# Fitting an antibody to a mixed aromatic and charged surface

How can a binder cover an exposed tryptophan when an aspartate lies on one side of it and an arginine on the other? The ring favors nonpolar company, while its charged neighbors need water or polar partners. A SET domain-containing protein from Gammaproteobacteria poses this problem to an antibody Fv. All structures and outcomes here are computed, and none has been measured.

Target: MLLVAHYVDRSPIEGLGLYCARDLRAGEPVYRYDWRFVMVMSDAEVRALPEPMRESVLRYSFRGRGEARLTGAMYYCADDSRYMNHADQPSTLWIAERNEYVAARDLPAGSELTCDYRDFCEPEDCEFELR

Starting Fv: VH: QVQLVQSGAEVKKPGESLKISCKGSGYDLTKSYIGWVRQKPGKGLEWVGIIFLDDSFIRYSPSFQGLVTFSADKSSSTAYLQWSSLQASDTAIYYCARIQESIGYAYIDVWGQGTTVTVSS VL: QSVLTQPPSASGTPGQRVTISCSGGSSKIGLAGVNWYQQLPATAPKLLIYNNNKRPSGVSDRFSGSKSGTSASLAISGLQSVDEADYFCAAFLFNEAELLFGGGTKLTVL

This is the structural model for those sequences.
Amino acid sequence: MLLVAHYVDRSPIEGLGLYCARDLRAGEPVYRYDWRFVMVMSDAEVRALPEPMRESVLRYSFRGRGEARLTGAMYYCADDSRYMNHADQPSTLWIAERNEYVAARDLPAGSELTCDYRDFCEPEDCEFELR
Amino acid sequence: QVQLVQSGAEVKKPGESLKISCKGSGYDLTKSYIGWVRQKPGKGLEWVGIIFLDDSFIRYSPSFQGLVTFSADKSSSTAYLQWSSLQASDTAIYYCARIQESIGYAYIDVWGQGTTVTVSS
Amino acid sequence: QSVLTQPPSASGTPGQRVTISCSGGSSKIGLAGVNWYQQLPATAPKLLIYNNNKRPSGVSDRFSGSKSGTSASLAISGLQSVDEADYFCAAFLFNEAELLFGGGTKLTVL
């Protein structure tokens, strides 16, 4: 779940992107994983969805890395965090001990919030050019 | 060090009300989910339900829906389990438990010592 | 309704390796991480294993866990008399907001 004031708009990276609506300080929590705001689905459940919803889930969900990926589950964020684009030098960093993304540096209002998709995707599951 | 400290043993009669407590020490309980677990004499573990103290999110196990009430006091880092009318079948040990989560899993990492509730005529 | 099935009892002699099974009949169990709890006589349960095979700090490496599909296993190597306890598997079903417990296995050390 997103912990900061934000908005969704067009992104120079790809499609829609996520932006902070206020200044953020380096280390400030931006996102926290919480099971209540993430839907967990099997491949069979996803295939059974109506086409518009199935396409949304396939586009915006993740499968996890390593042992988490072995379950075969798909994780679909219920909030605007699903619009966060990938960057190699992202504006947010994953803190595994807290299940949080934090601001990587001071970010003025209107900065795009980005993350490294390799935090939660295996390389074969990441489609950077499609986001 | 994180501990969950529960209120002492209770001996009650059928039809009486009861409220038992679970207090966090060494940790702010409002930052995690608290589960309640029942264990009847000589039996296994049964899920009662979950509360998140920060926003008062509550989910009861279907077997306990309407039979118990969860509440919390955020200022004292305390969760409560209560009955409006106890039955003899409520005789059990009741544990509170801290729930930790990550992507794809959740688990109990800290258990309270348990509160023994005895309901007899 | 989802169920986790464990054998009601298991036994071994000191030094042996003992395994305890936990079988789910639901694809929901396949998506969940399996946890294991030890309950010594007259005590609260204690976490042994979380997310199939992870040990918390302070748990002996004699305890190990595995999962394949909807089935999980707890292994105890170098069995000791202090391992005599009840063992419960569990899985958190996120969409149901429910921690599902197995029926428990009483381990006897002979």
């Amino acid at each position: 779940m997103l912990l900061v004031a934000h908005y969704v708009d067009r992104s120079p990276i790809e499609g829609l992107g996520l932006y902070c609506a206020r200044d953020l300080r380096a280390g400030e929590p931006v996102y926290r994983y919480d099971w209540r705001f993430v839907m967990v689905m099997s491949d069979a459940e996803v295939r059974a969805l109506p086409e518009p919803m199935r396409e949304s889930v396939l586009r915006y969900s993740f499968r996890g890395r390593g042992e988490a990926r072995l379950t075969g589950a798909m994780y679909y964020c219920a909030d605007d965090s699903r619009y966060m684009n990938h960057a190699d030098q992202p504006s947010t960093l994953w803190i595994a001990e807290r299940n949080e993304y934090v601001a990587a540096r001071d970010l003025p209002a209107g900065s795009e919030l980005t993350c490294d998709y390799r935090d939660f995707c295996e390389p074969e599951d990441c489609e950077f050019e499609l986001r | 060090q994180v501990q969950l400290v529960q209120s002492g043993a209770e001996v009650k009669k059928p039809g009486e009300s009861l409220k038992i407590s679970c207090k966090g020490s060494g940790y702010d309980l409002t930052k995690s989910y608290i589960g309640w677990v029942r264990q009847k004499p000589g039996k296994g573990l049964e899920w009662v339900g979950i509360i998140f103290l920060d926003d008062s999110f509550i989910r009861y196990s279907p077997s306990f829906q309407g039979l118990v009430t969860f509440s919390a006091d955020k200022s004292s880092s305390t969760a409560y389990l209560q009955w409006s009318s106890l039955q003899a079948s409520d005789t059990a040990i009741y544990y509170c438990a801290r729930i930790q989560e990550s992507i794809g899993y959740a688990y109990i990492d800290v258990w309270g010592q348990g509160t023994t509730v005895t309901v007899s005529s | 309704q989802s169920v986790l099935t464990q054998p009601p009892s298991a036994s071994g002699t000191p030094g042996q390796r003992v395994t305890i099974s936990c079988s789910g009949g639901s694809s929901k169990i396949g998506l969940a991480g399996v946890n294991w709890y030890q309950q010594l006589p007259a005590t609260a349960p204690k976490l042994l294993i979380y997310n199939n095979n992870k040990r918390p700090s302070g748990v002996s490496d004699r305890f190990s866990g595995s999962k394949s599909g909807t089935s999980a296993s707890l292994a105890i190597s170098g069995l000791q008399s202090v391992d005599e306890a009840d063992y419960f598997c569990a899985a958190f079903l996120f969409n149901e907001a429910e921690l599902l417990f197995g029926g428990g296995t009483k381990l006897t050390v002979l």

Numbering runs sequentially along each chain. Antibody residues carry the label VH or VL, and unlabelled residues belong to the target. The starting Fv, which is the current lead until a mutant replaces it, gathers both chains around the loop bearing Asp34, Trp35 and Arg36.

## The Trp35 loop and its surroundings

The first mutant combines VH p.Phe57Glu, VH p.Ile103Leu and VL p.Asn95Met. In the current lead, VH Phe57 rests on Trp35 and Arg36, VH Ile103 meets Tyr33, Phe62 and Tyr75, and VL Asn95 hydrogen-bonds to the Val40 backbone. The combination is predicted to be harmful and is set aside. The leucine keeps its partners and adds Ala68, but the glutamate misses Trp35, and the methionine trades the hydrogen bond for contact with Met39. Either loss could be responsible.

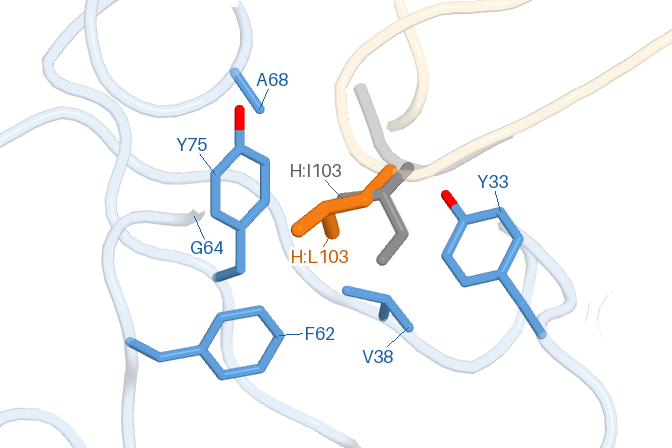
VH p.Ile103Leu near Tyr33, Phe62 and Tyr75, with the old side chain gray, the new one orange and target residues blue. The close-ups each come from a single predicted structure, whose polar contacts are dashed; the text counts only contacts that most of the models share.

VH p.Ile50Phe enlarges a residue that only grazes Trp35. This edit is expected to hurt and is dropped. The new ring reaches Trp35, but VH Tyr33, while gaining a hydrogen bond to Trp35, stops packing against Asp34 and Arg36. The added bulk may displace that neighbor.

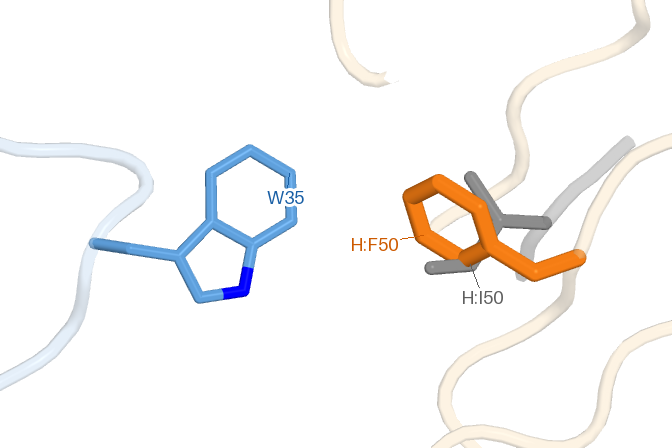
VH p.Ile50Phe beside Trp35.

VL p.Phe94Trp alters a ring lying against Trp35 and Val40. It is predicted to be harmless, though no gain, so the current lead stands. Tryptophan touches the same residues, suggesting that phenylalanine already covers the useful surface.

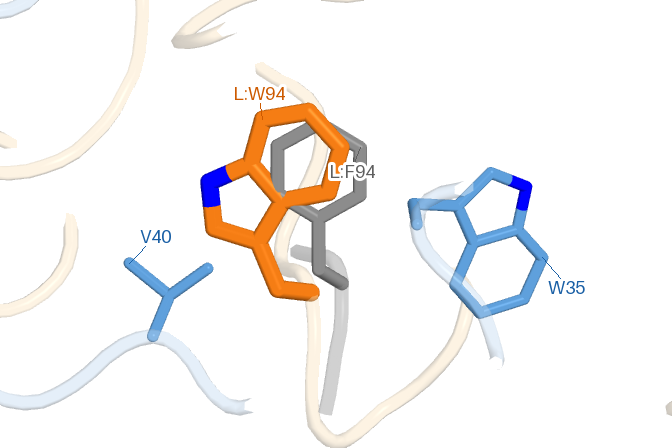
VL p.Phe94Trp with Trp35 and Val40.

Next come VH p.Phe52Trp, VH p.Asp55Arg and VL p.Phe92Ile together. VH Phe52 skims Arg36, VH Asp55 forms a salt bridge with it, and VL Phe92 leans on Trp35. These edits are expected to hurt badly and are discarded. No reliable bound arrangement emerges. Placing a positive charge opposite Arg36 is a plausible cause, although the other edits may contribute.

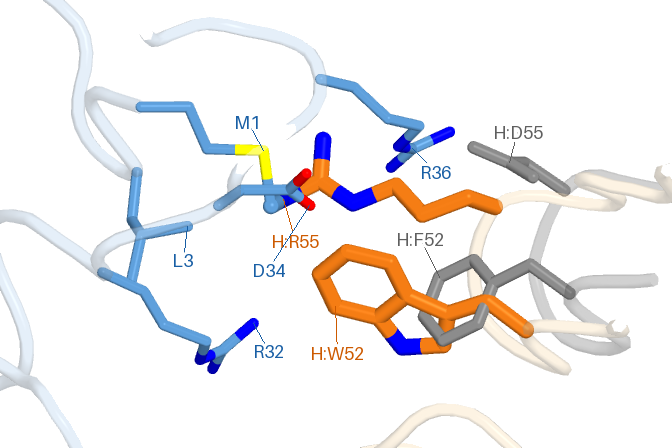
VH p.Asp55Arg and VH p.Phe52Trp near Arg32, Asp34 and Arg36.

VL p.Phe92Trp puts a larger ring at that same Trp35 contact. Predicted binding hardly moves, and the edit is not kept. Trp35 remains its partner, so either aromatic seems adequate.

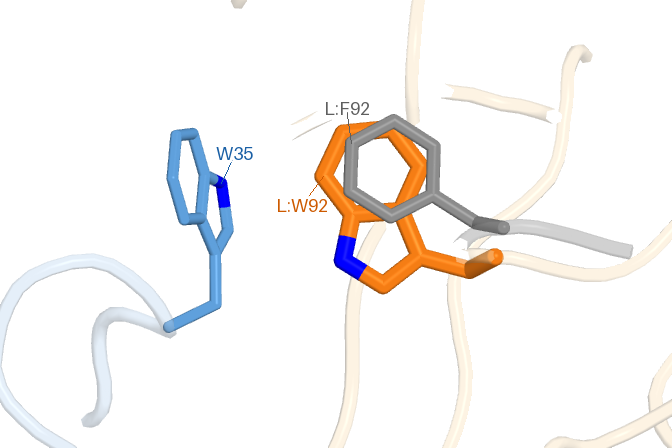
VL p.Phe92Trp next to Trp35.

VL p.Ala97Ser adds a hydroxyl to a small residue touching Trp35. The change is predicted to be harmless but unhelpful, and alanine stays. Serine makes only glancing contact, and VH Tyr33 no longer packs against Asp34. Apparently these contacts contribute little.

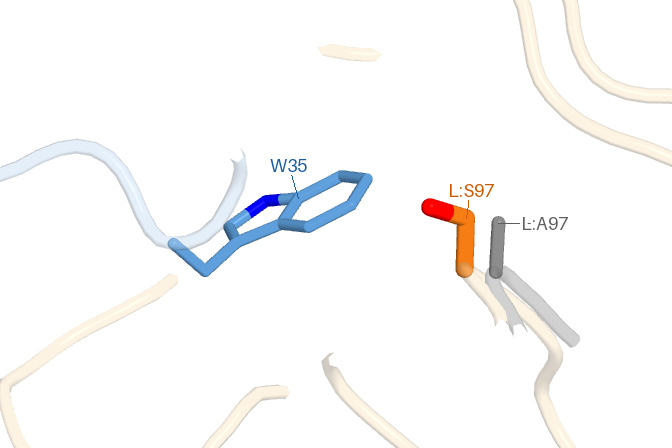
VL p.Ala97Ser and Trp35.

## CDR-H3 and the flanking loops

VH p.Ala106Val changes a residue with no consistent target contact. It is expected to help, and this mutant becomes the current lead. Valine reaches Trp35, probably filling spare room with nonpolar surface. Elsewhere, VL Asn52 gains a hydrogen bond to Glu67, while VH Glu101 stops packing on Trp35.

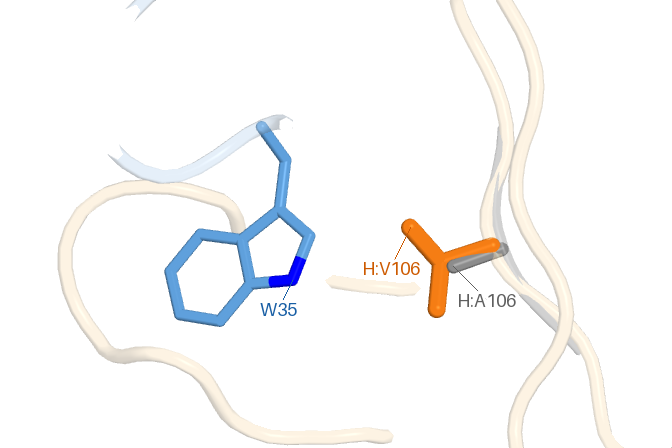
VH p.Ala106Val alongside Trp35.

The following mutant carries VH p.Lys31Arg, VH p.Tyr33Phe and VH p.Phe57Trp. VH Lys31 has no regular partner, VH Tyr33 lies across the Trp35 loop and hydrogen-bonds to Asp34 and Arg36, and VH Phe57 covers Trp35 and Arg36. The set is predicted to be harmful and is not adopted. The tryptophan preserves its contacts, the arginine approaches the like-charged Arg32, and the phenylalanine loses the hydrogen bonds. Removing a hydroxyl from between charged groups could be costly, but its effect is not isolated.

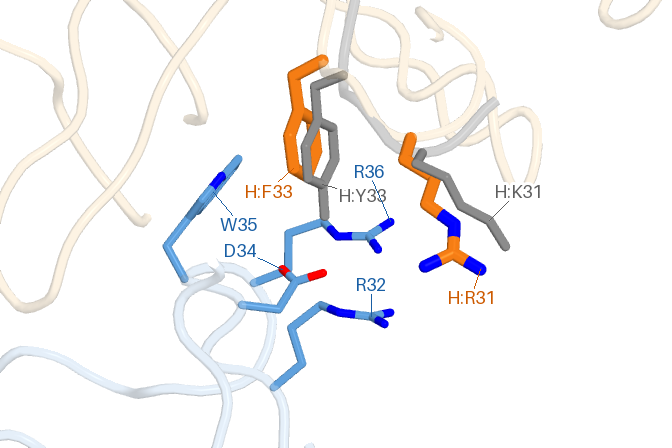
VH p.Tyr33Phe and VH p.Lys31Arg with Arg32, Asp34, Trp35 and Arg36.

VH p.Asp55Thr, VH p.Phe57Ile and VL p.Phe94Trp replace, respectively, the salt bridge to Arg36, the ring on Trp35 and Arg36, and the ring on Trp35 and Val40. Together they are predicted to be very harmful, leaving the current lead in place. The complex cannot be modelled with confidence. Because the VL edit was tolerated alone, suspicion falls on the lost charge and ring in VH.

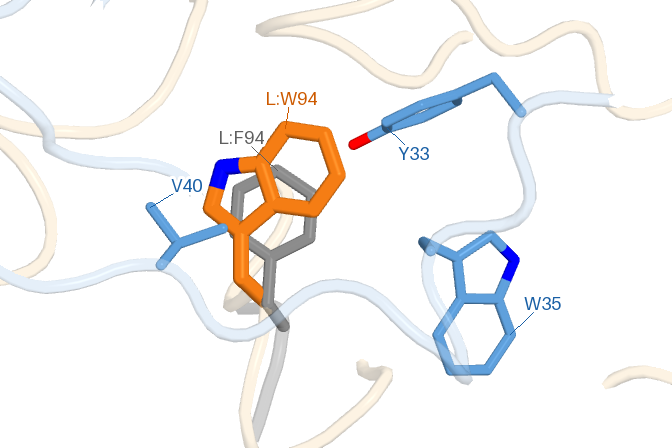
VL p.Phe94Trp among Tyr33, Trp35 and Val40.

VL p.Lys28Arg swaps one positive residue, which has no lasting target contact, for another. It is expected neither to help nor to hurt, and is left out. Arginine forms a salt bridge with Glu45 and a hydrogen bond to the Val40 backbone. Their benefit may be offset by the cost of shedding water.

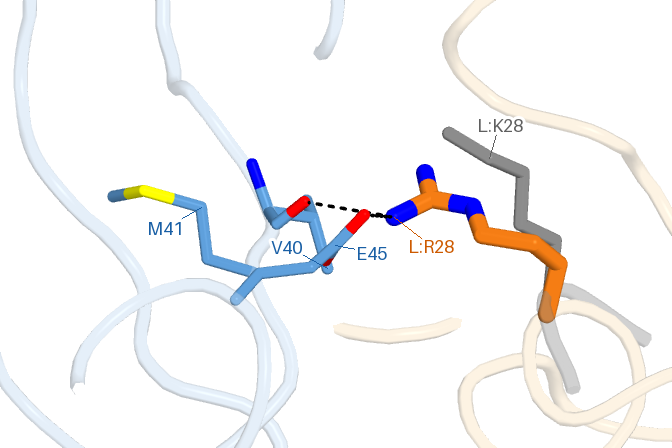
VL p.Lys28Arg near Val40, Met41 and Glu45.

VH p.Lys31Arg and VH p.Phe57Trp return, now with VH p.Glu101Gln. The lysine lacks a steady partner, and the phenylalanine contacts Trp35 and Arg36. The glutamate hydrogen-bonds to the Trp35 backbone and, through its own backbone, to Asn99, but sits against the like-charged Asp34. This trio is predicted to be helpful, and all of it enters the current lead. Glutamine retains those bonds and packs on Asp34 and Trp35, while the arginine again nears Arg32 and the tryptophan keeps the old ring's partners. Relief of repulsion from Asp34 is a likely explanation, though no edit here is tested alone.

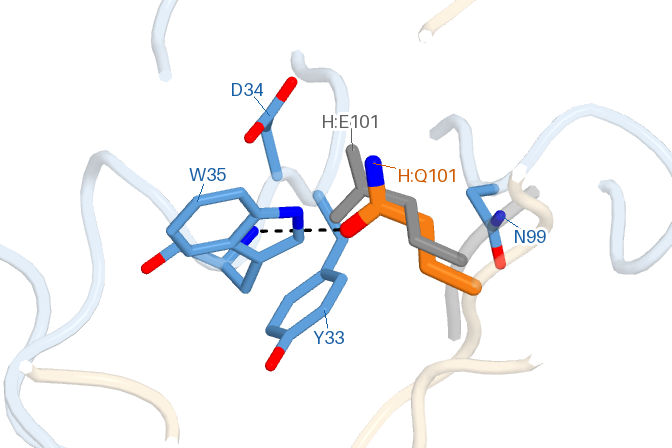
VH p.Glu101Gln amid Tyr33, Asp34, Trp35 and Asn99.

VH p.Asp54Glu lengthens an acidic side chain that makes no persistent target contact. The prediction is essentially unchanged, so aspartate remains. Glutamate also finds no partner, which probably explains the indifference, although VH Tyr33 loses its packing on Arg36.

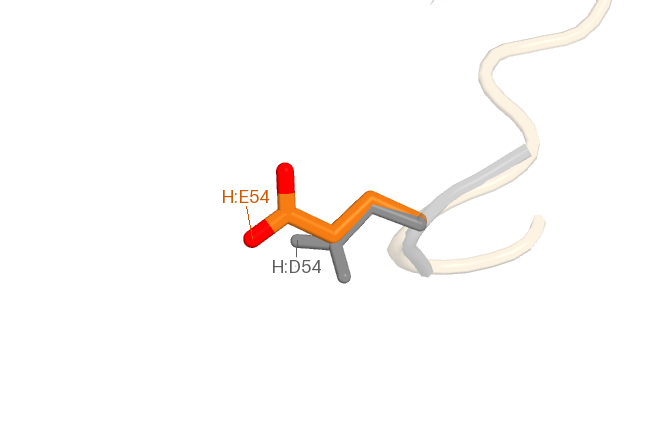
VH p.Asp54Glu, with no target residue close enough to draw.

Another mutant joins VH p.Phe52Leu, VH p.Ile103Asn and VL p.Ala97Arg. The original residues brush Arg36, nestle against Tyr33 and Phe62, and touch Trp35, respectively. The combination is expected to hurt severely and is abandoned. Leucine still just reaches Arg36, but asparagine loses the aromatic partners and merely skirts Ala68 and Tyr75. Arginine contacts Trp35 and Arg36 and bonds to the latter's backbone, while VL Phe94 loses Trp35. Polarity at an aromatic patch and crowding by arginine are both credible causes.

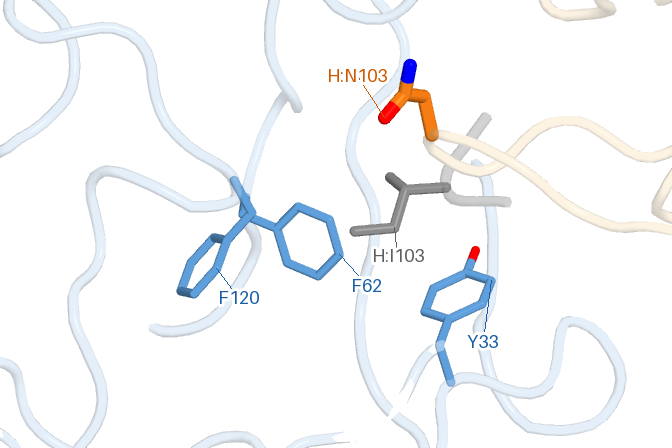
VH p.Ile103Asn with Tyr33, Phe62 and Phe120.

VH p.Ser102Gly removes the side chain of a residue that hydrogen-bonds to Asn99. The edit is expected to help and joins the current lead. Glycine only lightly touches Tyr33 and Asn99, and VL Asn52 now packs against Glu67. These contacts do not readily explain the gain; greater backbone freedom may let CDR-H3 settle more comfortably.

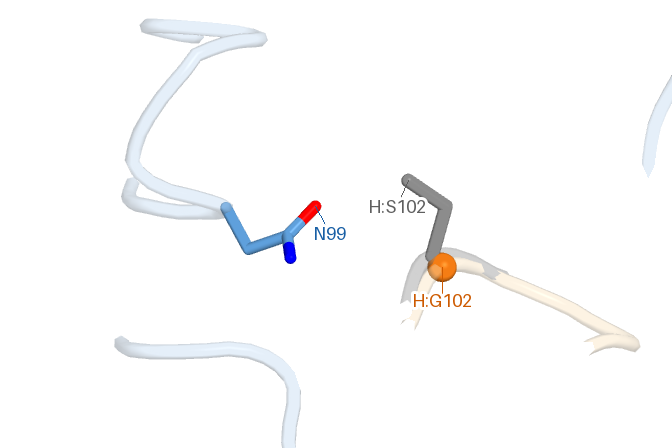
VH p.Ser102Gly near Asn99.

## The whole interface

The best design carries VH p.Lys31Arg, p.Phe57Trp, p.Glu101Gln, p.Ser102Gly and p.Ala106Val, with VL unchanged. It is predicted to bind far better than the starting Fv, and its interface is modelled with confidence.

Final Fv: VH: QVQLVQSGAEVKKPGESLKISCKGSGYDLTRSYIGWVRQKPGKGLEWVGIIFLDDSWIRYSPSFQGLVTFSADKSSSTAYLQWSSLQASDTAIYYCARIQQGIGYVYIDVWGQGTTVTVSS VL: QSVLTQPPSASGTPGQRVTISCSGGSSKIGLAGVNWYQQLPATAPKLLIYNNNKRPSGVSDRFSGSKSGTSASLAISGLQSVDEADYFCAAFLFNEAELLFGGGTKLTVL

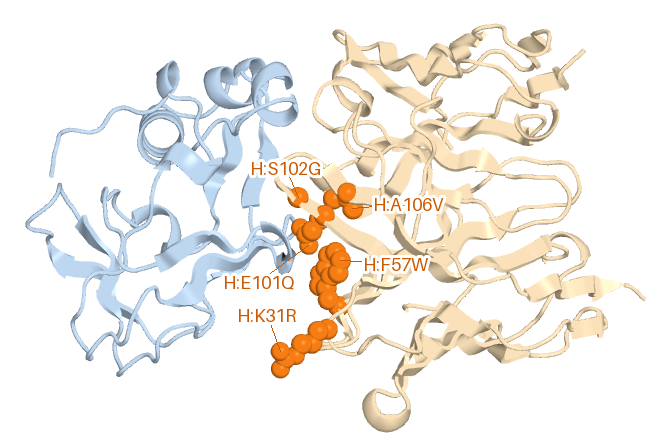
The final complex, with the target pale blue, the Fv pale orange and side chains that differ from the start as orange spheres.

The predictions favor a nonpolar enclosure for Trp35: valine at VH 106, isoleucine at VH 50 and aromatic rings at VL 92 and 94. Bulk helps only selectively, since phenylalanine at VH 50 is disfavored and tryptophan at either VL position adds nothing.

Beside that enclosure, the favored design offers Arg36 an aspartate at VH 55 and an aromatic ring at VH 57. It meets Asp34 with the tyrosine at VH 33 and a neutral glutamine at VH 101. Glycine is preferred at VH 102, a nonpolar VH 103 meets Tyr33, Phe62 and Tyr75, and VL Asn52 and Asn53 bond to Glu67.

Evidence from combined edits, which is less certain, argues against removing the VH 55 charge, the VH 57 ring or the VH 33 hydroxyl, and against asparagine at VH 103 or arginine at VL 97.